# Reviewing a minibinder against an IrrE N-terminal-like domain

The binder covers an exposed strand edge, the flanking aromatic and flexible loops, and a helical patch of histidines and glutamates. This surface belongs to an IrrE N-terminal-like domain-containing protein from Pseudomonadota.

Target sequence: MTPDSTNAQTLAPKASPAPEVLTFAAADRALIIRVLSGYGLELRELPADAEIPGSYWGAPEAGLVGQQLLVRPDTPVHSLLHEACHFICMNDARRASLHTDAGGTVEEENAVCMLQILIGEQLLGLPRARLFADMDAWGYSFRLGNAQAWFEQDAEDAHDWLNDAGLIARDARVLVRNLSRSMPEPGHP

Starting binder, 67 residues: MKKFELYIDDENNEKIFEFEDFTFFVSGGTIIVLKNGDTEITFDFEDAPVITYHMLKRILKKLEKEK

The predicted pose of the binder on its target:
């Protein structure tokens, strides 16, 4: 008699595999490309078995290399939005150091998480509840317990950050700016 | 190519990330890291509204440098 897959039930409800999330293959490819191009990002789809440069630990997470966002068919939409939002939120100096120090300050990560929800909803037409669920099913841990609680009760600083950066209006309407032509050398006023 | 595996513990409001010989337990603003099942390091990000997989990647890179 060998242990079987039902041993997970004997561990009490400590852990279950995360549910599946919306992938690039199941999404509106043309719309995603158009939205990303509005910000100056070029989406590049890699073969399903490719290593994604810029994705550190080998998950199908999107990779950001310069102005290219690299995805596979199994790349989650939340991930490609998250990495796109890093591009959108960075200035040139921080982009130059991106690969060795993924993610910015706590404030910037917080802002990126809010912006990916706003873009997904307003520009990709994804239900907000789906965006919350997919983040909760992935590598995001919110101090209030889940993405919805965080977004509704704990994201004022993210909102202010994004508004101060000119990335959203005061009412949270997303503002699109092409960043490829305006990515100057460090020190640009 | 290795990738992390994610498990969710709803009763303890905890996420468990496994990558190679590391296990991360993430709850509230706290990350506990085990290597090969041994207790190693606790990180406390009390002021962070969200801990993202980027923060876990930074911790992993730091731990890999120590070998």
């Amino acid at each position: 008699m060998t242990p079987d897959s039902t041993n997970a039930q004997t561990l009490a409800p400590k852990a279950s595999p995360a549910p599946e999330v919306l992938t690039f293959a199941a999404a509106d490819r043309a719309l995603i490309i158009r939205v990303l191009s509005g910000y100056g990002l070029e989406l590049r789809e890699l073969p399903a078995d490719a290593e994604i440069p810029g994705s550190y630990w080998g998950a199908p997470e999107a990779g950001l290399v310069g102005q290219q966002l690299l995805v596979r068919p199994d790349t989650p939409v939340h991930s490609l939005l998250h990495e796109a939002c890093h591009f959108i939120c960075m200035n040139d100096a921080r982009r130059a150091s991106l690969h060795t120090d993924a993610g910015g300050t706590v404030e910037e990560e917080n802002a990126v998480c809010m912006l990916q929800i706003l873009i997904g909803e307003q520009l990709l037409g994804l239900p907000r509840a789906r965006l919350f669920a997919d983040m909760d099913a992935w590598g995001y841990s919110f101090r209030l317990g889940n993405a919805q609680a965080w977004f509704e009760q704990d994201a004022e600083d993210a909102h202010d950050w994004l508004n101060d950066a000119g990335l959203i209006a005061r009412d949270a309407r997303v503002l699109v700016r092409n960043l490829s032509r305006s990515m100057p050398e460090p020190g640009h006023p | 190519m290795k990738k992390f595996e994610l498990y969710i513990d709803d009763e303890n409001n905890e996420k468990i990330f496994e990558f190679e010989d590391f296990t991360f337990f993430v709850s509230g603003g706290t990350i506990i890291v085990l290597k090969n099942g041994d207790t190693e390091i606790t990180f406390d990000f009390e002021d962070a509204p969200v801990i993202t997989y980027h923060m876990l990647k930074r911790i992993l890179k730091k731990l890999e440098k120590e070998k």

All structures and binding effects here are computed, and none is measured. Each variant is made from the best design so far and compared with it. Binder residues are given by position, while labels such as W57 always mean the target.

## E to L at position 11, I to M at position 51

This pair ranks far lower, and the model finds no reliable placement for the binder. Loop position 11 originally only grazes P13, while strand position 51 pairs its backbone with S141. Losing a β-branched residue could loosen that pairing, but neither change is tested alone.

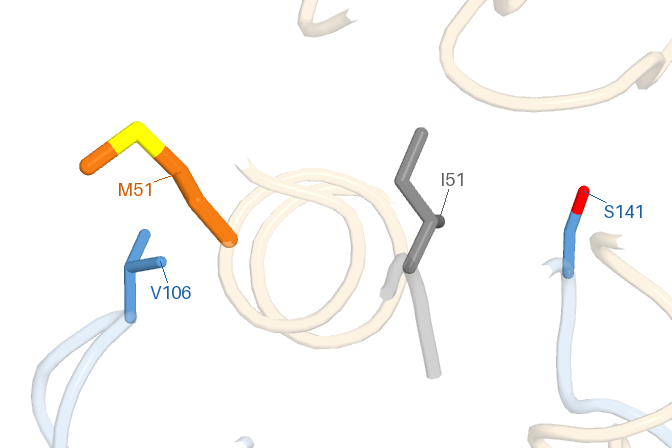
I to M at position 51 near V106 and S141, overlaid on the earlier pose, with the old side chain gray, the new one orange and target residues blue. Here and below, any dashes link polar atoms that lie close in one sampled model; the description keeps to bonds found in a majority of the models.

## A to H at position 48, T to V at position 52

Together these make the design far less likely to bind, by the model, and its pose becomes uncertain. Valine lacks the hydroxyl with which threonine hydrogen-bonds to E109, and histidine adds bulk to a loop skirting V106 and R143. Either could be responsible.

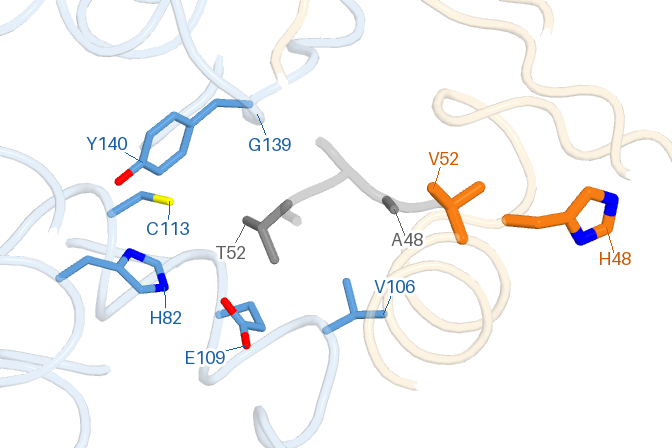
A to H at position 48 and T to V at position 52, overlaid on the earlier pose near V106 and E109.

## A to S at position 48

Serine here is predicted to be neutral. It trades alanine's faint contact with V106 and R143 for a hydrogen bond to N110. A small polar residue seems to fit, but alanine stays.

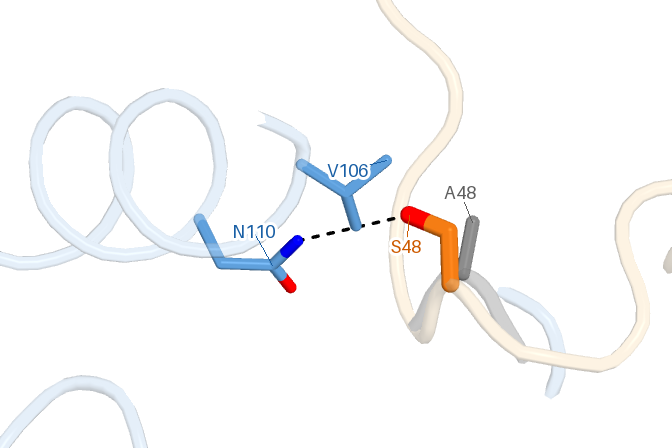
A to S at position 48, with V106 and N110.

## F to Y at position 17, H to M at position 54

The variant ranks far lower and has no dependable pose. Methionine cannot reproduce the helix histidine's hydrogen bonds to E83 and H86, a plausible cost. However, tyrosine also adds a hydroxyl to a ring that rests on G139, so the cause remains open.

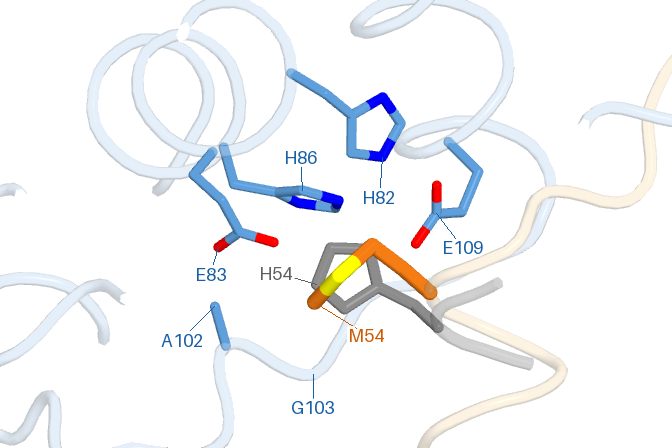
H to M at position 54, with H82, E83, H86 and E109.

## E to K at position 18

This charge reversal is predicted to be beneficial and gives the new best design so far. Neither residue at this strand position keeps contact with the target. Position 52 gains contact with H82 and position 53 a hydrogen bond to S79, but how lysine would cause this is unclear.

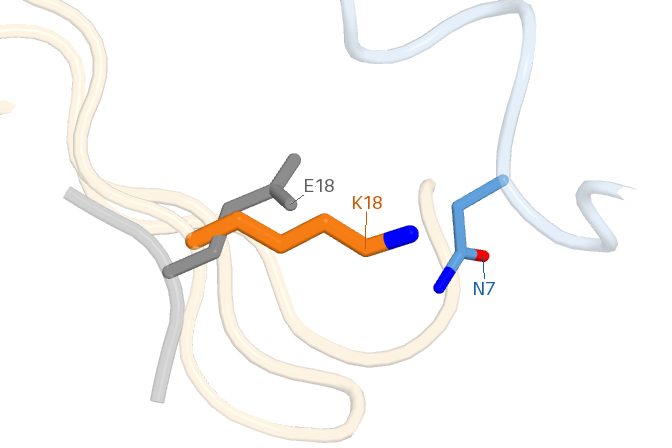
E to K at position 18, with the target's N7.

## P to K at position 49, Y to F at position 53

These changes are predicted to destabilize the complex. Lysine keeps the loop's backbone bond to R143 and forms salt bridges with D154 and D157, but brings its charge close to R143. Phenylalanine, at the start of the helix, loses tyrosine's hydrogen bonds to S79 and E83 and much of its packing. That loss may outweigh the new salt bridges, though the effects are not separated.

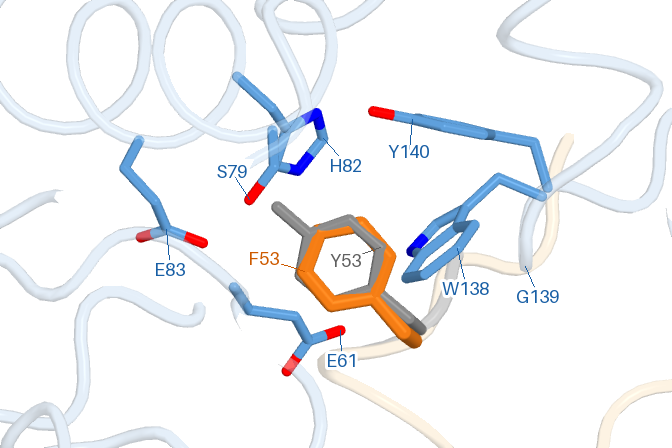
Y to F at position 53, with S79, E83 and W138.

## F to Y at position 4, D to G at position 21

This combination ranks lower. Loop position 4 keeps W57 and reaches A59 and W138, but gives up its backbone bond and packing with Y56. Position 21 has no lasting target contact either way, although glycine could loosen its loop. Both remain suspects.

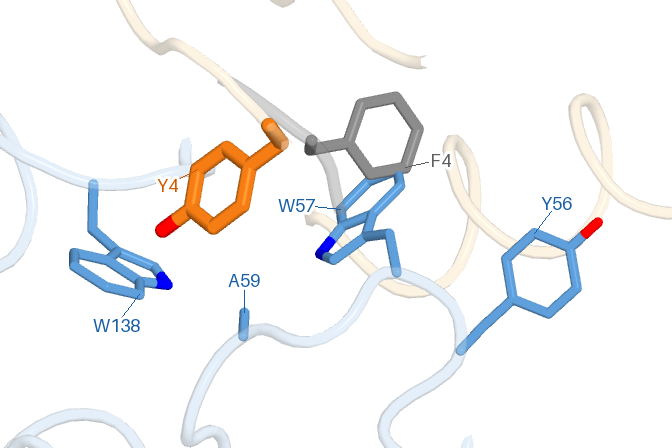
F to Y at position 4, with Y56, W57, A59 and W138.

## D to G at position 21, K to A at position 57

The model rates this variant less likely to bind. The helix lysine forms a salt bridge with E61 and a hydrogen bond to the G54 backbone, whereas alanine only nestles against Y56 and W57. Position 21 again stays clear of the target.

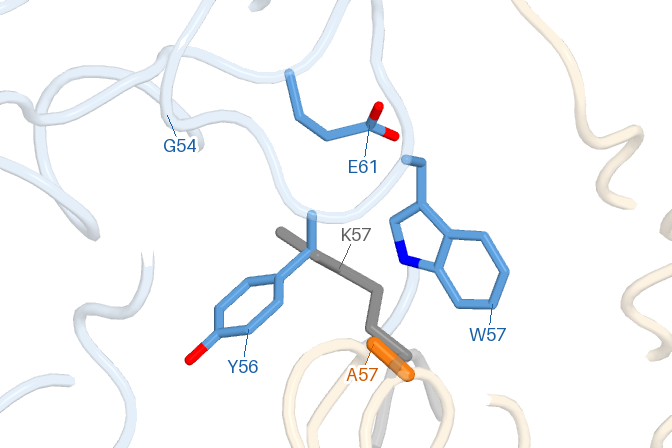
K to A at position 57, with G54, Y56, W57 and E61.

## K to A at position 57

Alone, this change is predicted to be deleterious, so glycine is not needed to explain the previous result. The same polar links disappear, and position 53 loses its bond to S79. The lysine's reach and charge appear to help hold the helix against this loop.

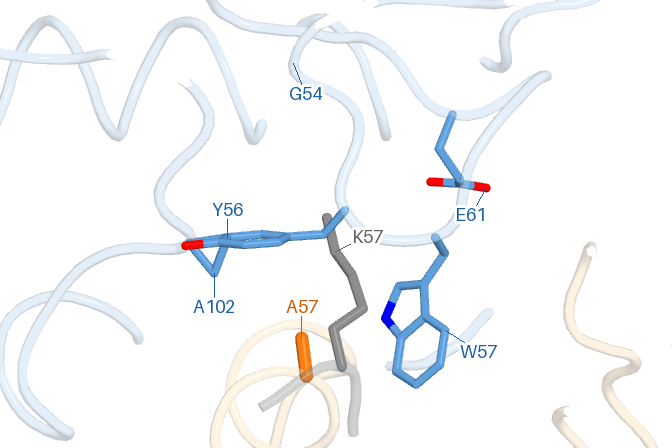
K to A at position 57, with G54, E61 and A102.

## E to H at position 64

The ranking holds about level. Near the helix end, glutamate only brushes Y56, while histidine packs against it and forms a hydrogen bond. Losses elsewhere, including position 57's bond to G54, may offset this. Glutamate is retained.

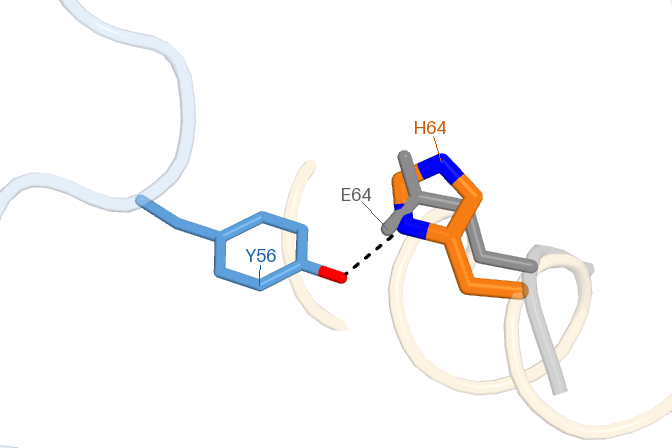
E to H at position 64, with Y56.

## G to V at position 29, M to I at position 55

This pair is predicted to stabilize the complex and becomes the best design so far. Valine gives a previously uninvolved loop position a side chain that lies against R143, and position 51 gains packing on S141. Helix position 55 has no persistent target contact before or after. Valine offers the visible explanation, but isoleucine could contribute through the binder's fold.

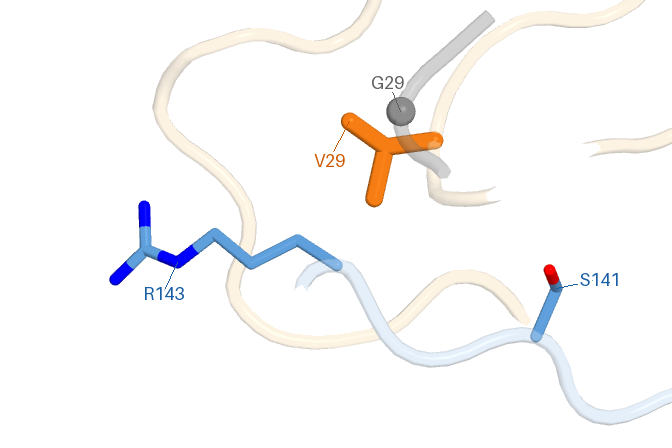
G to V at position 29, with S141 and R143.

## A to S at position 48, P to T at position 49

The resulting design ranks lower. Position 48 leaves V106 for a backbone bond to W150. Position 49 moves to V106, losing proline's packing on N110 and R143 and its backbone bond to R143. Since serine alone was neutral in an earlier background, removing the rigid proline is the likelier cause.

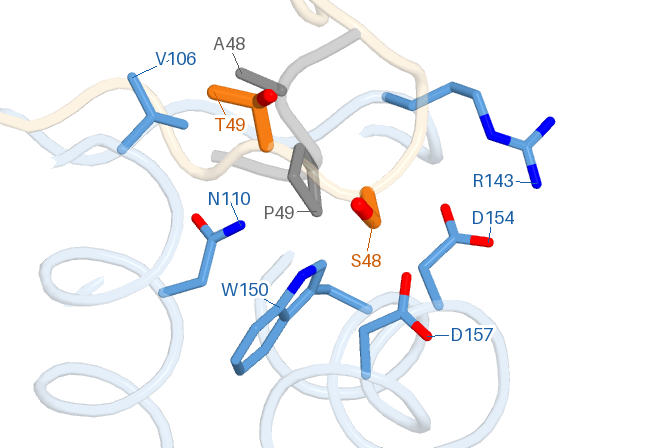
A to S at position 48 and P to T at position 49, with V106, N110, R143 and W150.

## D to V at position 9

This single change is predicted to be strongly deleterious, leaving no trustworthy pose. The aspartate, in the first strand, merely rests against A15, which does not explain so large an effect. It may support the binder's local structure.

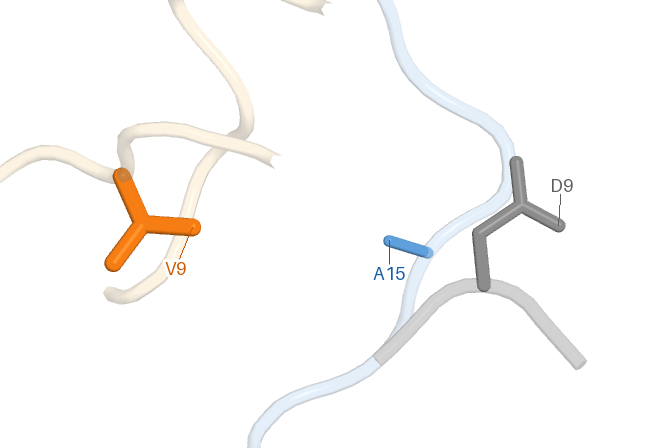
D to V at position 9, overlaid on the earlier pose beside A15.

## R to K at position 58

Lysine is predicted to be neutral and is not adopted. It loses the helix arginine's salt bridge to D101 and its backbone-directed bond and packing with G103, suggesting these contacts contribute little.

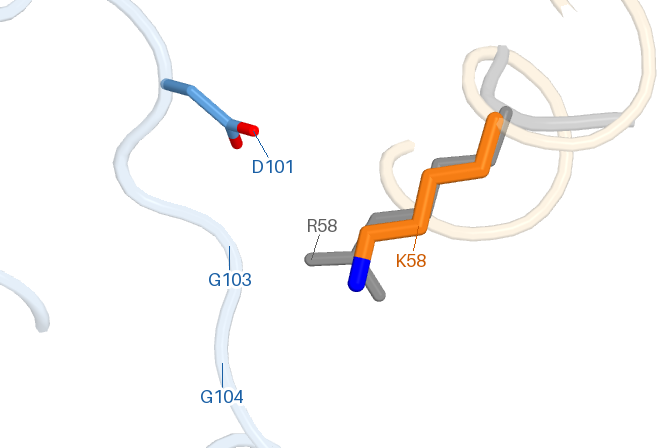
R to K at position 58, with D101, G103 and G104.

## H to D at position 54, K to A at position 57

By the model, this pair is less likely to bind. Aspartate exchanges histidine's bond to E83 for bonds to H82 and H86, but sits near the like charges of E83 and E109. Alanine again drops the links to G54 and E61. It already lowers the ranking alone, so aspartate's share is uncertain.

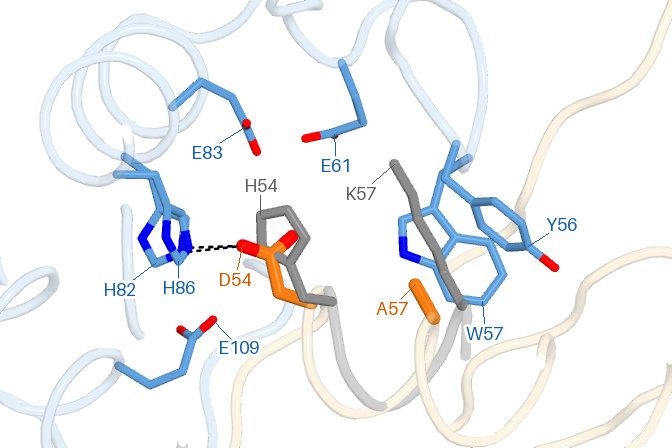
H to D at position 54 and K to A at position 57, with E61, H82, E83, H86 and E109.

## T to R at position 52

Arginine is predicted to destabilize the complex. It replaces threonine's bond to E109 with salt bridges to E83 and E109 and a bond to H82. Meanwhile, position 53 loses its E83 bond and H82 contact, and position 51 its packing on S141. The long side chain probably displaces its neighbors.

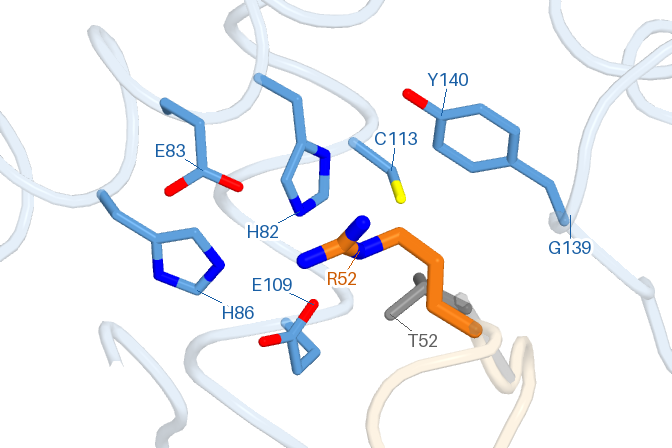
T to R at position 52, with H82, E83, E109 and Y140.

## I to V at position 51

This variant ranks about the same, so isoleucine stays. Valine keeps both the backbone bond and the packing with S141, although position 50 loses contact with N110. Either β-branched residue seems to suit this strand.

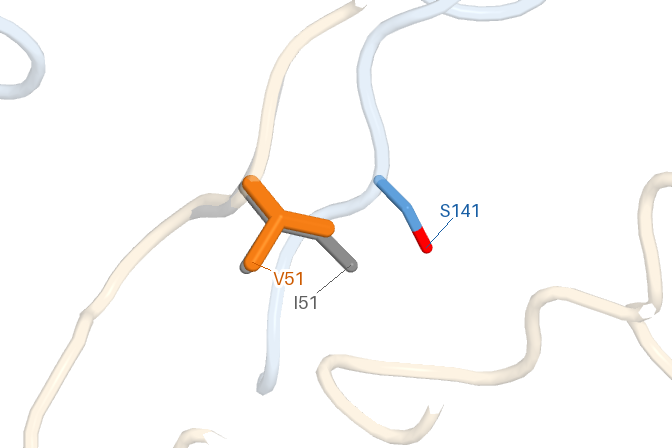
I to V at position 51, with S141.

## The resulting design

The best design overall carries E to K at position 18, G to V at position 29 and M to I at position 55. It ranks far higher than the start, with a confidently predicted interface.

Final sequence: MKKFELYIDDENNEKIFKFEDFTFFVSGVTIIVLKNGDTEITFDFEDAPVITYHILKRILKKLEKEK

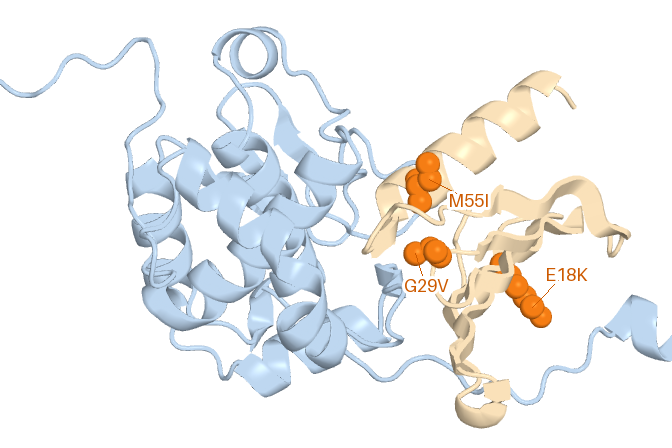
The final complex, with the target pale blue, the binder pale orange and the changed side chains as orange spheres.

## What this target wants from a binder

The predictions favor backbone pairing from positions 49, 51 and 53 to R143, S141 and G139. Along this stretch they favor proline at 49, a β-branched residue at 51, compact threonine at 52 for E109, and tyrosine at 53 to reach S79 and E83. Histidine at 54 bonds to E83, and lysine at 57 to E61. The evidence for 49, 53 and 54 comes only from paired changes.

Around this center, the model places phenylalanines 4, 17 and 19 against W57, and pairs positions 6 and 8 with A18 and S16. It favors keeping aspartate at 9, lysine at 18, and valine at 29 together with isoleucine at 55. Positions 48, 58 and 64 tolerate the single changes tried.

The predictions argue against valine at 9, arginine at 52 and alanine at 57. They also caution against trading the central hydrogen bonds for new salt bridges.